Editing a minibinder against a DUF370 protein

The target is a DUF370 domain-containing protein from a Syntrophomonadaceae bacterium.

Target sequence: MFLHLGSDNMITTDQIIAIINIDEIVNKSIQDIIDIGIVEKKVNQIVPKDKAKSLIITTDRIFLSPISSATLLKRAKQSHEGGNYDTSGKWI

Starting binder: SEEEEVEAFLESMKERFERFLRFMKRLLKRRAKGKSAEEIEAVIEEALEIVDDYLERARERSGGNLETLIDEFFKENAKVAEKLLKHMADFLEQ

A model of the two together, with the target as the first chain:
């Protein structure tokens, strides 16, 4: 099951840790970790940092996306409710 | 049972956070000049405690209801992730 993050960037929803709103000023600690991740080539900048609306944390990398956190969360919940999740509590 | 489904969801979430923290540990090892391996392990163990506290609170707030737990996760995990990032950034500033 996939979530589209912008352009040709898609991830599987089972990798998602958090989708964070960065459309506003983020605290220094978050900015520092993003900057380190960029230097270490562990941040996929779908758009430049100053154009990004959301920060998507996954199990092994971080994405900077032009799509808002609210939109991405809505898509992720709709995919879950759309029959990709069984009653046993497991992602399909 | 729904309680088993809740526990399975929580276990899946814990596994995801553990993988993320292993990823973060690798970043810390490359950037935490002047920090020992023991100090890095300690900060990761502290981060794991933050995750465990969050998941336990989410279990309690869900009241054993899976839909409530999933909704809580989508609403609150950003705050938990921010707390984890702050914890590790504070470590690097020391």
């Amino acid at each position: 099951m996939f979530l589209h993050l912008g352009s040709d960037n898609m991830i599987t929803t089972d990798q998602i840790i958090a989708i964070i709103n960065i459309d506003e000023i983020v605290n220094k600690s978050i900015q520092d970790i993003i900057d380190i991740g960029i230097v270490e080539k562990k941040v996929n900048q779908i758009v430049p940092k100053d154009k990004a609306k959301s920060l998507i944390i996954t199990t092994d990398r971080i994405f900077l996306s032009p799509i808002s956190s609210a939109t991405l969360l809505k898509r992720a919940k709709q995919s879950h409710e759309g029959g990709n999740y069984d009653t046993s509590g497991k992602w399909i | 049972s729904e309680e088993e489904e809740v526990e399975a969801f929580l276990e899946s979430m814990k596994e995801r956070f553990e993988r993320f923290l292993r990823f973060m540990k690798r970043l810390l090892k490359r950037r935490a000049k002047g920090k020992s391996a023991e100090e890095i392990e300690a900060v990761i163990e502290e981060a794991l405690e933050i995750v465990d506290d969050y998941l336990e609170r989410a279990r309690e707030r869900s009241g054993g209801n899976l839909e409530t737990l999933i909704d809580e996760f989508f609403k609150e995990n950003a705050k938990v992730a921010e707390k984890l990032l702050k914890h590790m950034a504070d470590f690097l500033e020391q």

The structures and binding effects described here may be plausible, but all were computed rather than measured.

The first mutant changed Lys86 to Glu in the binder's third helix, and predicted binding stayed about the same. Both side chains lay against the target's Ser29, suggesting that the sign of the charge mattered little there. The starting design remained the reference, the best design so far and the basis for the next mutant.

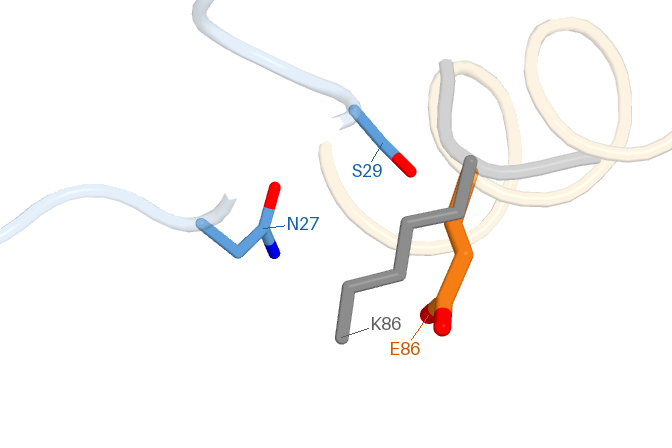
Lys86 to Glu beside the target's Asn27 and Ser29, with the old side chain gray, the new one orange and target residues blue. In every panel, a dashed line is a polar contact in that particular model; some don't hold up in repeat predictions, and the text doesn't count them.

Combining Gln5 for Glu5, Lys19 for Arg19, Tyr66 for Leu66 and Tyr74 for Phe74 made predicted binding stronger. Gln5 made no lasting contact, Lys19 stayed against the target's Thr59, and Tyr66 grazed its His80. Tyr74 retained the target's Ala76 and Lys77, exchanged Trp91 for Ile16 and Leu73, and hydrogen-bonded to His80. Adding a hydroxyl to a buried ring can supply such a bond, though no single edit could be credited. All four were kept in the new reference.

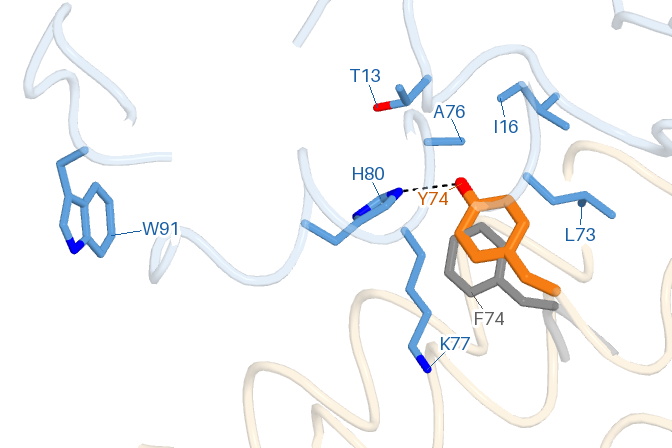
Phe74 to Tyr among target residues including Leu73, Ala76, Lys77 and His80.

With Ile70 to Asp, Leu85 to His and Ala89 to Gln, predicted binding was much weaker. Asp70 lost the contact with the target's His80. His85 reached the target's Ser29 and Asp32 as well as Ile33, while Gln89 only brushed Asp32. Replacing two hydrophobic interface residues with polar ones probably cost more than the new contacts returned.

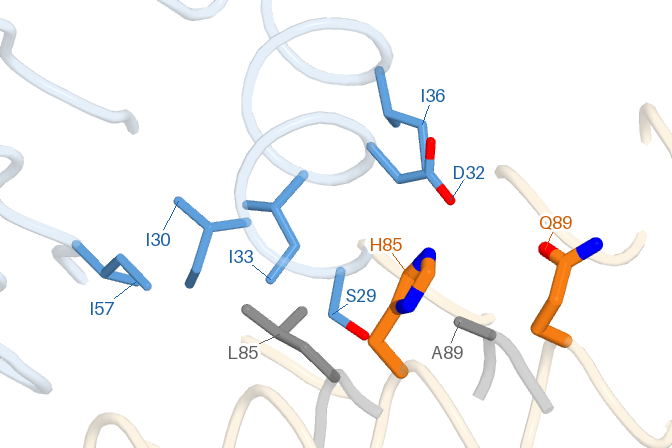
Leu85 to His and Ala89 to Gln near the target's Ser29, Asp32 and Ile33.

Ser12 to Asp, Tyr74 to Met and Asn77 to Ser together left predicted binding essentially unchanged. Met74 gave up the hydrogen bond to the target's His80 and lay against its Lys77 and Trp91. Ser77 lost the bond to the backbone of the target's Ile19, while Asp12 met its Lys90. The binder's Phe9 and Ile70 also reached Trp91, so new packing may have offset the lost bonds. The reference stood.

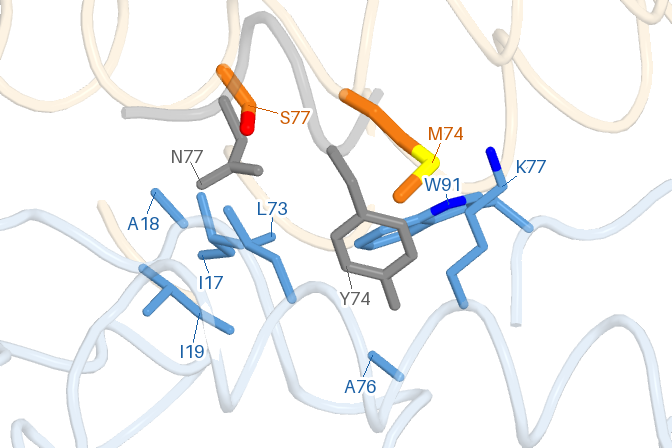
Tyr74 to Met and Asn77 to Ser, with the target's Ile17, Ala18, Ile19, Lys77 and Trp91.

Predicted binding was weaker when Ile70 alone was changed to Val. Valine is one carbon shorter, and it no longer held steady contact with the target's His80. This position in the third helix seemed to need the reach of isoleucine as well as its hydrophobicity.

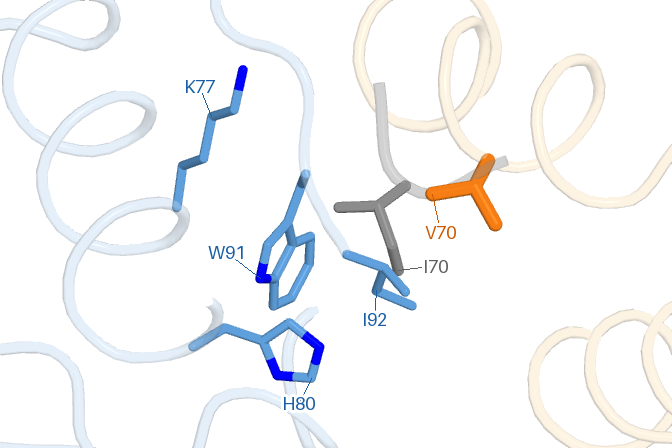
Ile70 to Val near the target's Lys77, His80 and Trp91.

A mutant carrying Phe17 to Ser, Met24 to Lys, Asn77 to Ile and Leu85 to Val had far weaker predicted binding. It could not be placed reliably on the target, so its contacts were unknown. In the reference, Phe17 covered the target's Ile17, Met24 and Leu85 met its Ile33, and Asn77 bonded to its backbone. Disturbing all of these at once probably removed too much support.

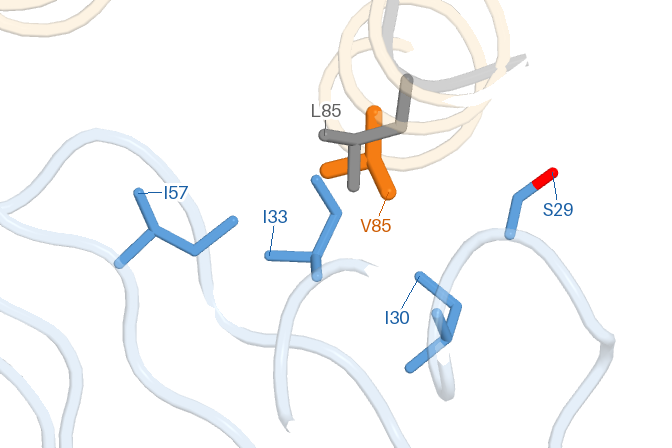
Leu85 to Val, with the target's Ser29, Ile30, Ile33 and Ile57.

Changing Glu67 to Arg made no appreciable difference to predicted binding. A like-charge pairing with the target's Glu81 became a salt bridge, while the binder's Asp71 lost some contact with the target's Lys77. Salt bridges exposed to water often contribute little, which may have been the case here. The edit was not kept.

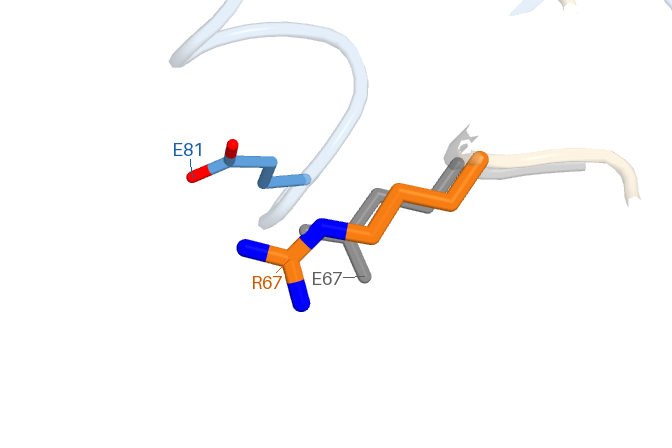
Glu67 to Arg opposite the target's Glu81.

Ala81 to Met, in the third helix, gave stronger predicted binding. Alanine had only skimmed the target's Ala18 and Ile20, whereas methionine settled against both and extended to Ile17 and Ile57. All four are hydrophobic strand residues, and the long, flexible side chain apparently filled space that alanine had left over them. This mutant became the reference.

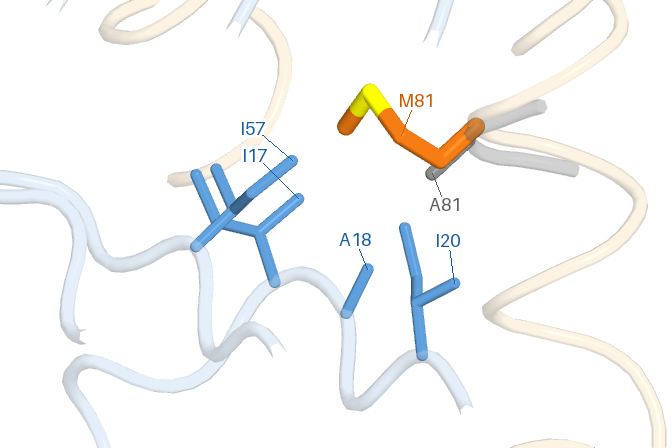
Ala81 to Met over the target's Ile17, Ala18, Ile20 and Ile57.

Predicted binding became much weaker with Phe17 to Met, Tyr66 to Met, Tyr74 to Phe and Ala78 to Val. Met17 and Val78 kept their respective target partners, Ile17 and Ile20, while Met66 lost a faint contact with His80. Phe74 touched only the target's Leu73, losing Ala76, Lys77 and the bond to His80. That was the clearest loss, but the other edits could have shared the blame.

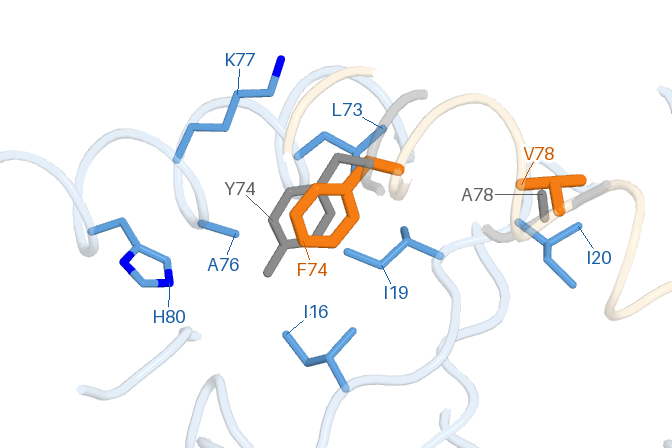
Tyr74 to Phe and Ala78 to Val, with the target's Ile20, Leu73, Ala76, Lys77 and His80.

The single edit Arg16 to Lys, in the first helix, left predicted binding far weaker. Arginine had hydrogen-bonded to the backbone of the target's Thr13, Asp14 and Ile16, and lysine kept only the bond to Asp14. Since the charge was preserved, the likely difference was arginine's broad guanidinium group, which can donate to several backbone carbonyls at once.

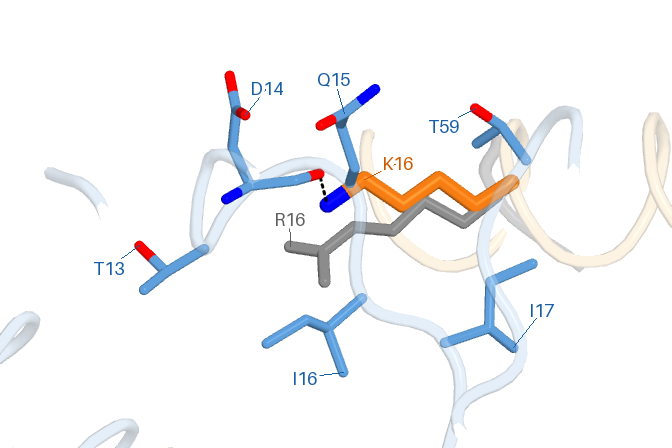
Arg16 to Lys beside the target's Thr13, Asp14 and Ile16.

Replacing Leu85 with Trp produced weaker predicted binding. The larger ring kept the target's Ile33, added Ser29 and Ile36, and hydrogen-bonded to Asp32. Farther along the helix, however, the binder's Tyr74 lost its packing with the target's Ala76, Lys77 and His80. The extra bulk may have altered how the helix sat, trading local contacts for distant ones.

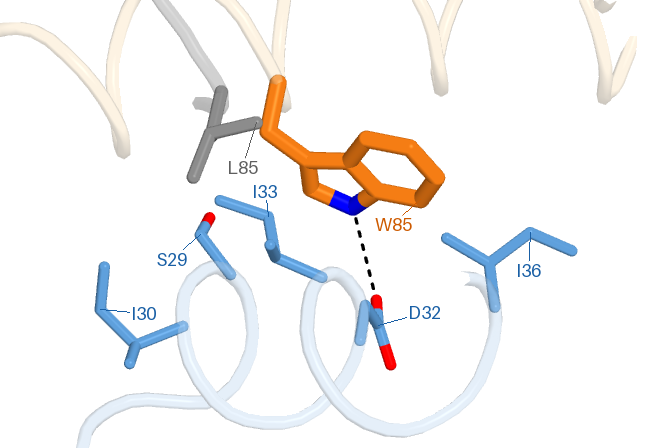
Leu85 to Trp beside the target's Ser29, Asp32, Ile33 and Ile36.

Phe9 to Trp, Ile70 to Thr, Glu82 to Arg and Leu85 to Ala made predicted binding much weaker. Trp9 and Thr70 both left the target's His80, and the binder's Tyr74 lost its bond to it. Arg82 dropped a hydrogen bond to the target's Asn27, and Ala85 met Ser29 and Ile30 instead of Ile33. The loss at position 70 echoed the valine mutant, although the edits could not be separated.

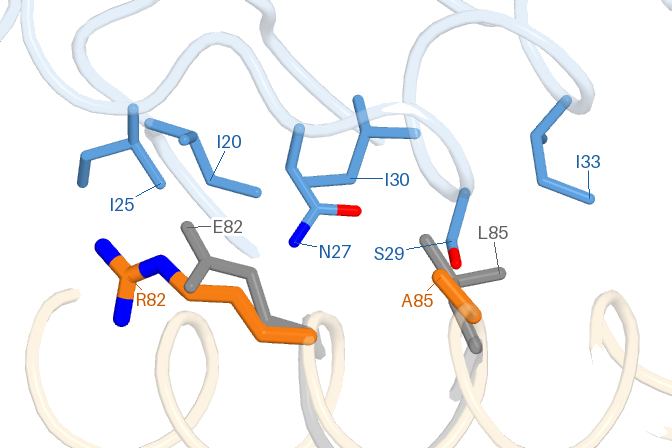
Leu85 to Ala and Glu82 to Arg near the target's Asn27, Ser29, Ile30 and Ile33.

For Phe20 to Asp, Leu27 to Ala and Arg31 to Gln, all in the first helix, predicted binding was far weaker. No trustworthy bound arrangement emerged. Phe20 had rested on the target's Ile17 and Ile57, Leu27 on its Ile36 and Glu40, and Arg31 had paired with that glutamate. A charge facing isoleucines would be costly, and the other edits probably compounded the problem.

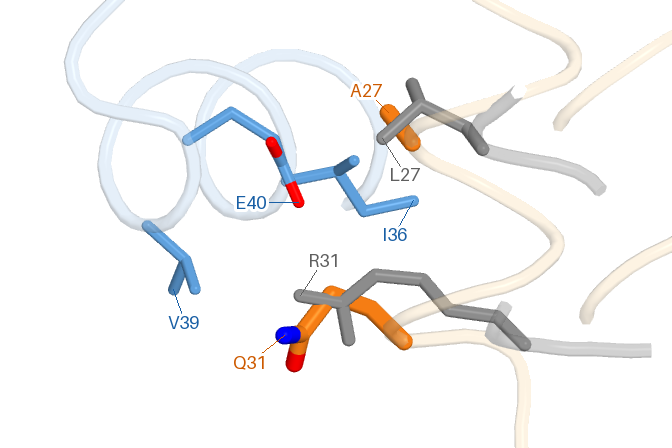
Arg31 to Gln and Leu27 to Ala, with the target's Ile36, Val39 and Glu40.

Much weaker predicted binding followed Met13 to Leu, Arg16 to Gln and Tyr74 to Ala. Leu13 lost light contacts with the target's Ile16 and Ile17. Gln16, like lysine before it, bonded only to the backbone of the target's Asp14, and Ala74 made no stable contact. The binder shifted position, plausibly because both helices had lost an anchor.

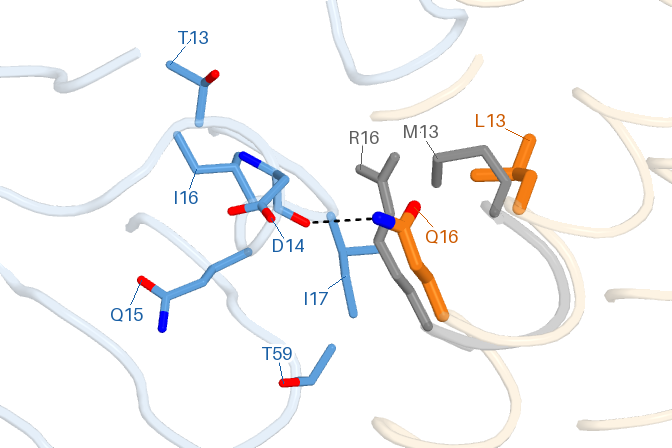
Arg16 to Gln and Met13 to Leu near the target's Thr13, Asp14, Ile16 and Ile17.

With Leu27 to Ile, Glu72 to Leu and Lys86 to Glu, predicted binding was stronger. Ile27 met the target's Ile36 and Glu40 as leucine had, Leu72 stayed off the interface, and Glu86, neutral when tried earlier, skirted the target's Asn27 and Ser29. The contacts did not explain the gain. All three edits entered the reference.

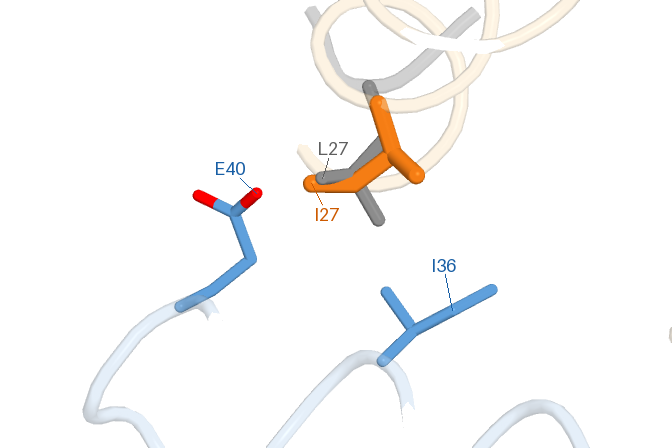
Leu27 to Ile beside the target's Ile36 and Glu40.

The combination of Met13 to Tyr, Phe23 to Met and Arg31 to Gln weakened predicted binding. Tyr13 bonded to the backbone of the target's Ile17, Met23 added its Asp60 to Lys42, and Gln31 hydrogen-bonded to its Glu40. Meanwhile the binder's Arg16 and Phe17 came off Ile17, and its Met24 left the target's Ile33. The new contacts may have displaced more useful ones.

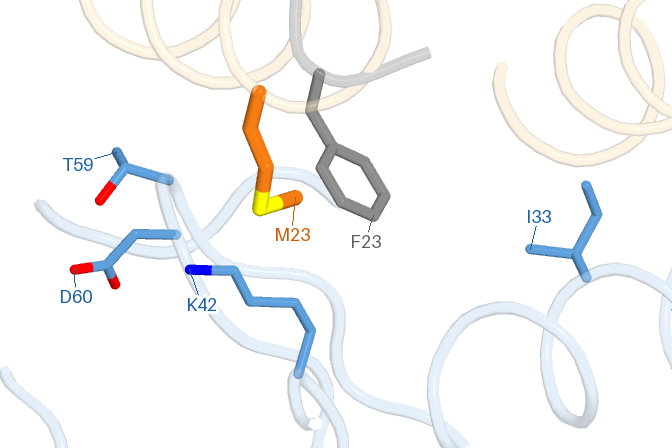
Phe23 to Met near the target's Lys42, Thr59 and Asp60.

Asp71 to Asn, Ala78 to Gln, Leu85 to Arg and Glu86 to His yielded far weaker predicted binding. Asn71 reduced a salt bridge with the target's Lys77 to a hydrogen bond, and Gln78 put a polar side chain on its Ile20. Arg85 paired with the target's Asp32 and His86 bonded to its Ser29, but the binder's Met24 lost Ile33. Polar groups probably suited this hydrophobic region poorly.

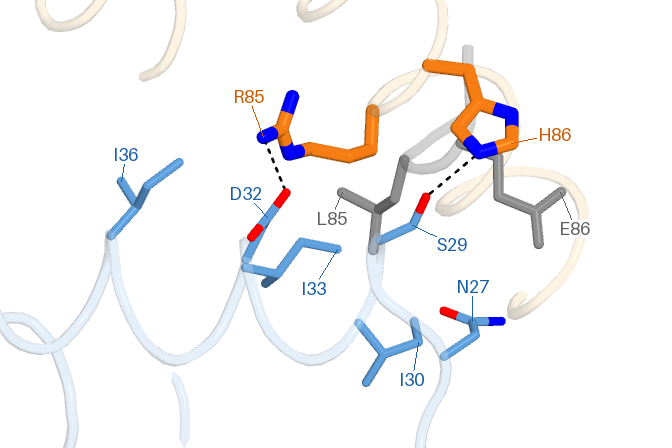
Leu85 to Arg and Glu86 to His beside the target's Ser29, Asp32 and Ile33.

On its own, Met13 to Tyr made predicted binding much weaker. Methionine had no steady partner, whereas tyrosine again lay against the target's Ile17 and bonded to its backbone. Those contacts did not account for the loss, though crowding near the binder's Arg16 and Phe17 was a possibility.

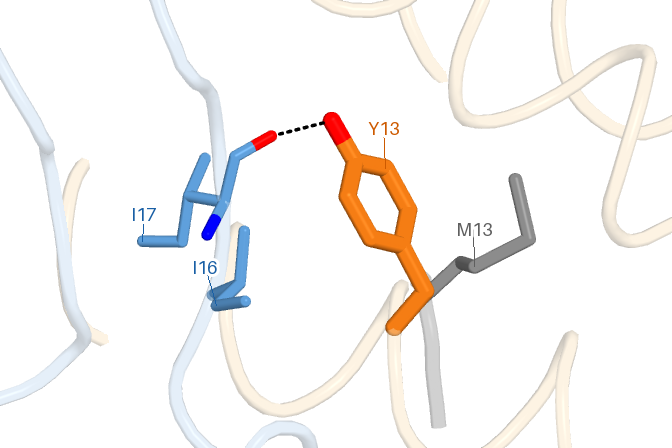
Met13 to Tyr beside the target's Ile16 and Ile17.

Predicted binding was far weaker with Arg16 to Ser, Arg31 to Ile, Ile70 to Asn and Tyr74 to Gln. Ser16 made none of arginine's backbone bonds, and Ile31 lay against the target's Ile36 and Glu40. Asn70 and Gln74 left the target's His80 and bonded to the backbone of its Trp91, with Gln74 also bonding to Lys77. The binder moved, and the new bonds apparently could not replace the old anchors.

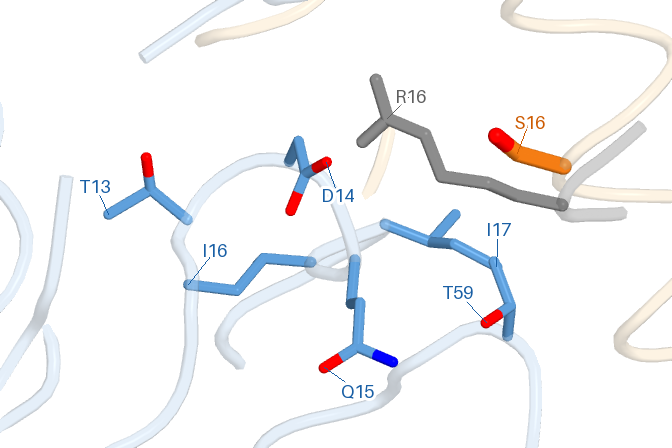
Arg16 to Ser near the target's Thr13, Asp14, Ile16 and Ile17.

The best design was therefore the reference carrying Gln5, Lys19, Ile27, Tyr66, Leu72, Tyr74, Met81 and Glu86. Its predicted binding was far stronger than that of the start, and its interface was modelled with confidence.

Final binder: SEEEQVEAFLESMKERFEKFLRFMKRILKRRAKGKSAEEIEAVIEEALEIVDDYLERARERSGGNYETLIDLFYKENAKVMEKLLEHMADFLEQ

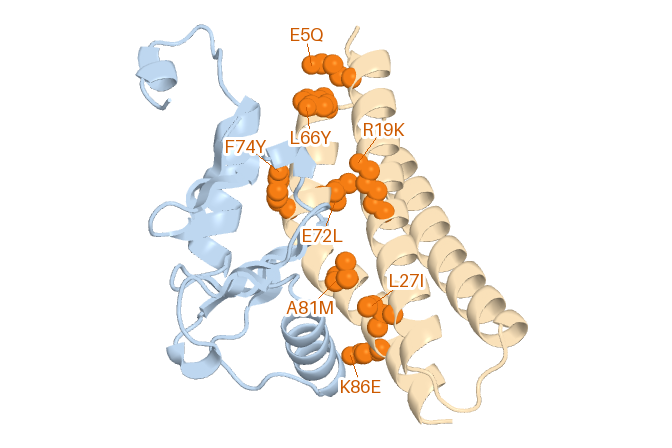
The whole final complex, with the target pale blue, the binder pale orange and side chains that differ from the start as orange spheres.

The predictions favored arginine at binder position 16, bonded to the backbone of the target's Thr13, Asp14 and Ile16, where even lysine fell far short. They also favored hydrophobic cover for the target's strands, supplied by Phe17, Phe20, Ala78 and Met81. Methionine at 81 was the one gain traced to a single edit.

Against the target's Ile33 and Ile36, the favored binder had medium-sized hydrophobic residues: Met24, Ile27 and Leu85. At the target's His80, it used Ile70 for reach and Tyr74 for packing and a hydrogen bond, although Met74 was tolerated in one combination. The binder's Arg30 and Asp71 formed salt bridges with the target's Glu40 and Lys77, but adding another through position 67 brought no gain.

The predictions argued against replacing Arg16, shortening Ile70, placing tyrosine at 13 or tryptophan at 85, and putting several polar residues onto the hydrophobic face. Filling unused hydrophobic space while preserving the existing anchors fared better than simply adding hydrogen bonds.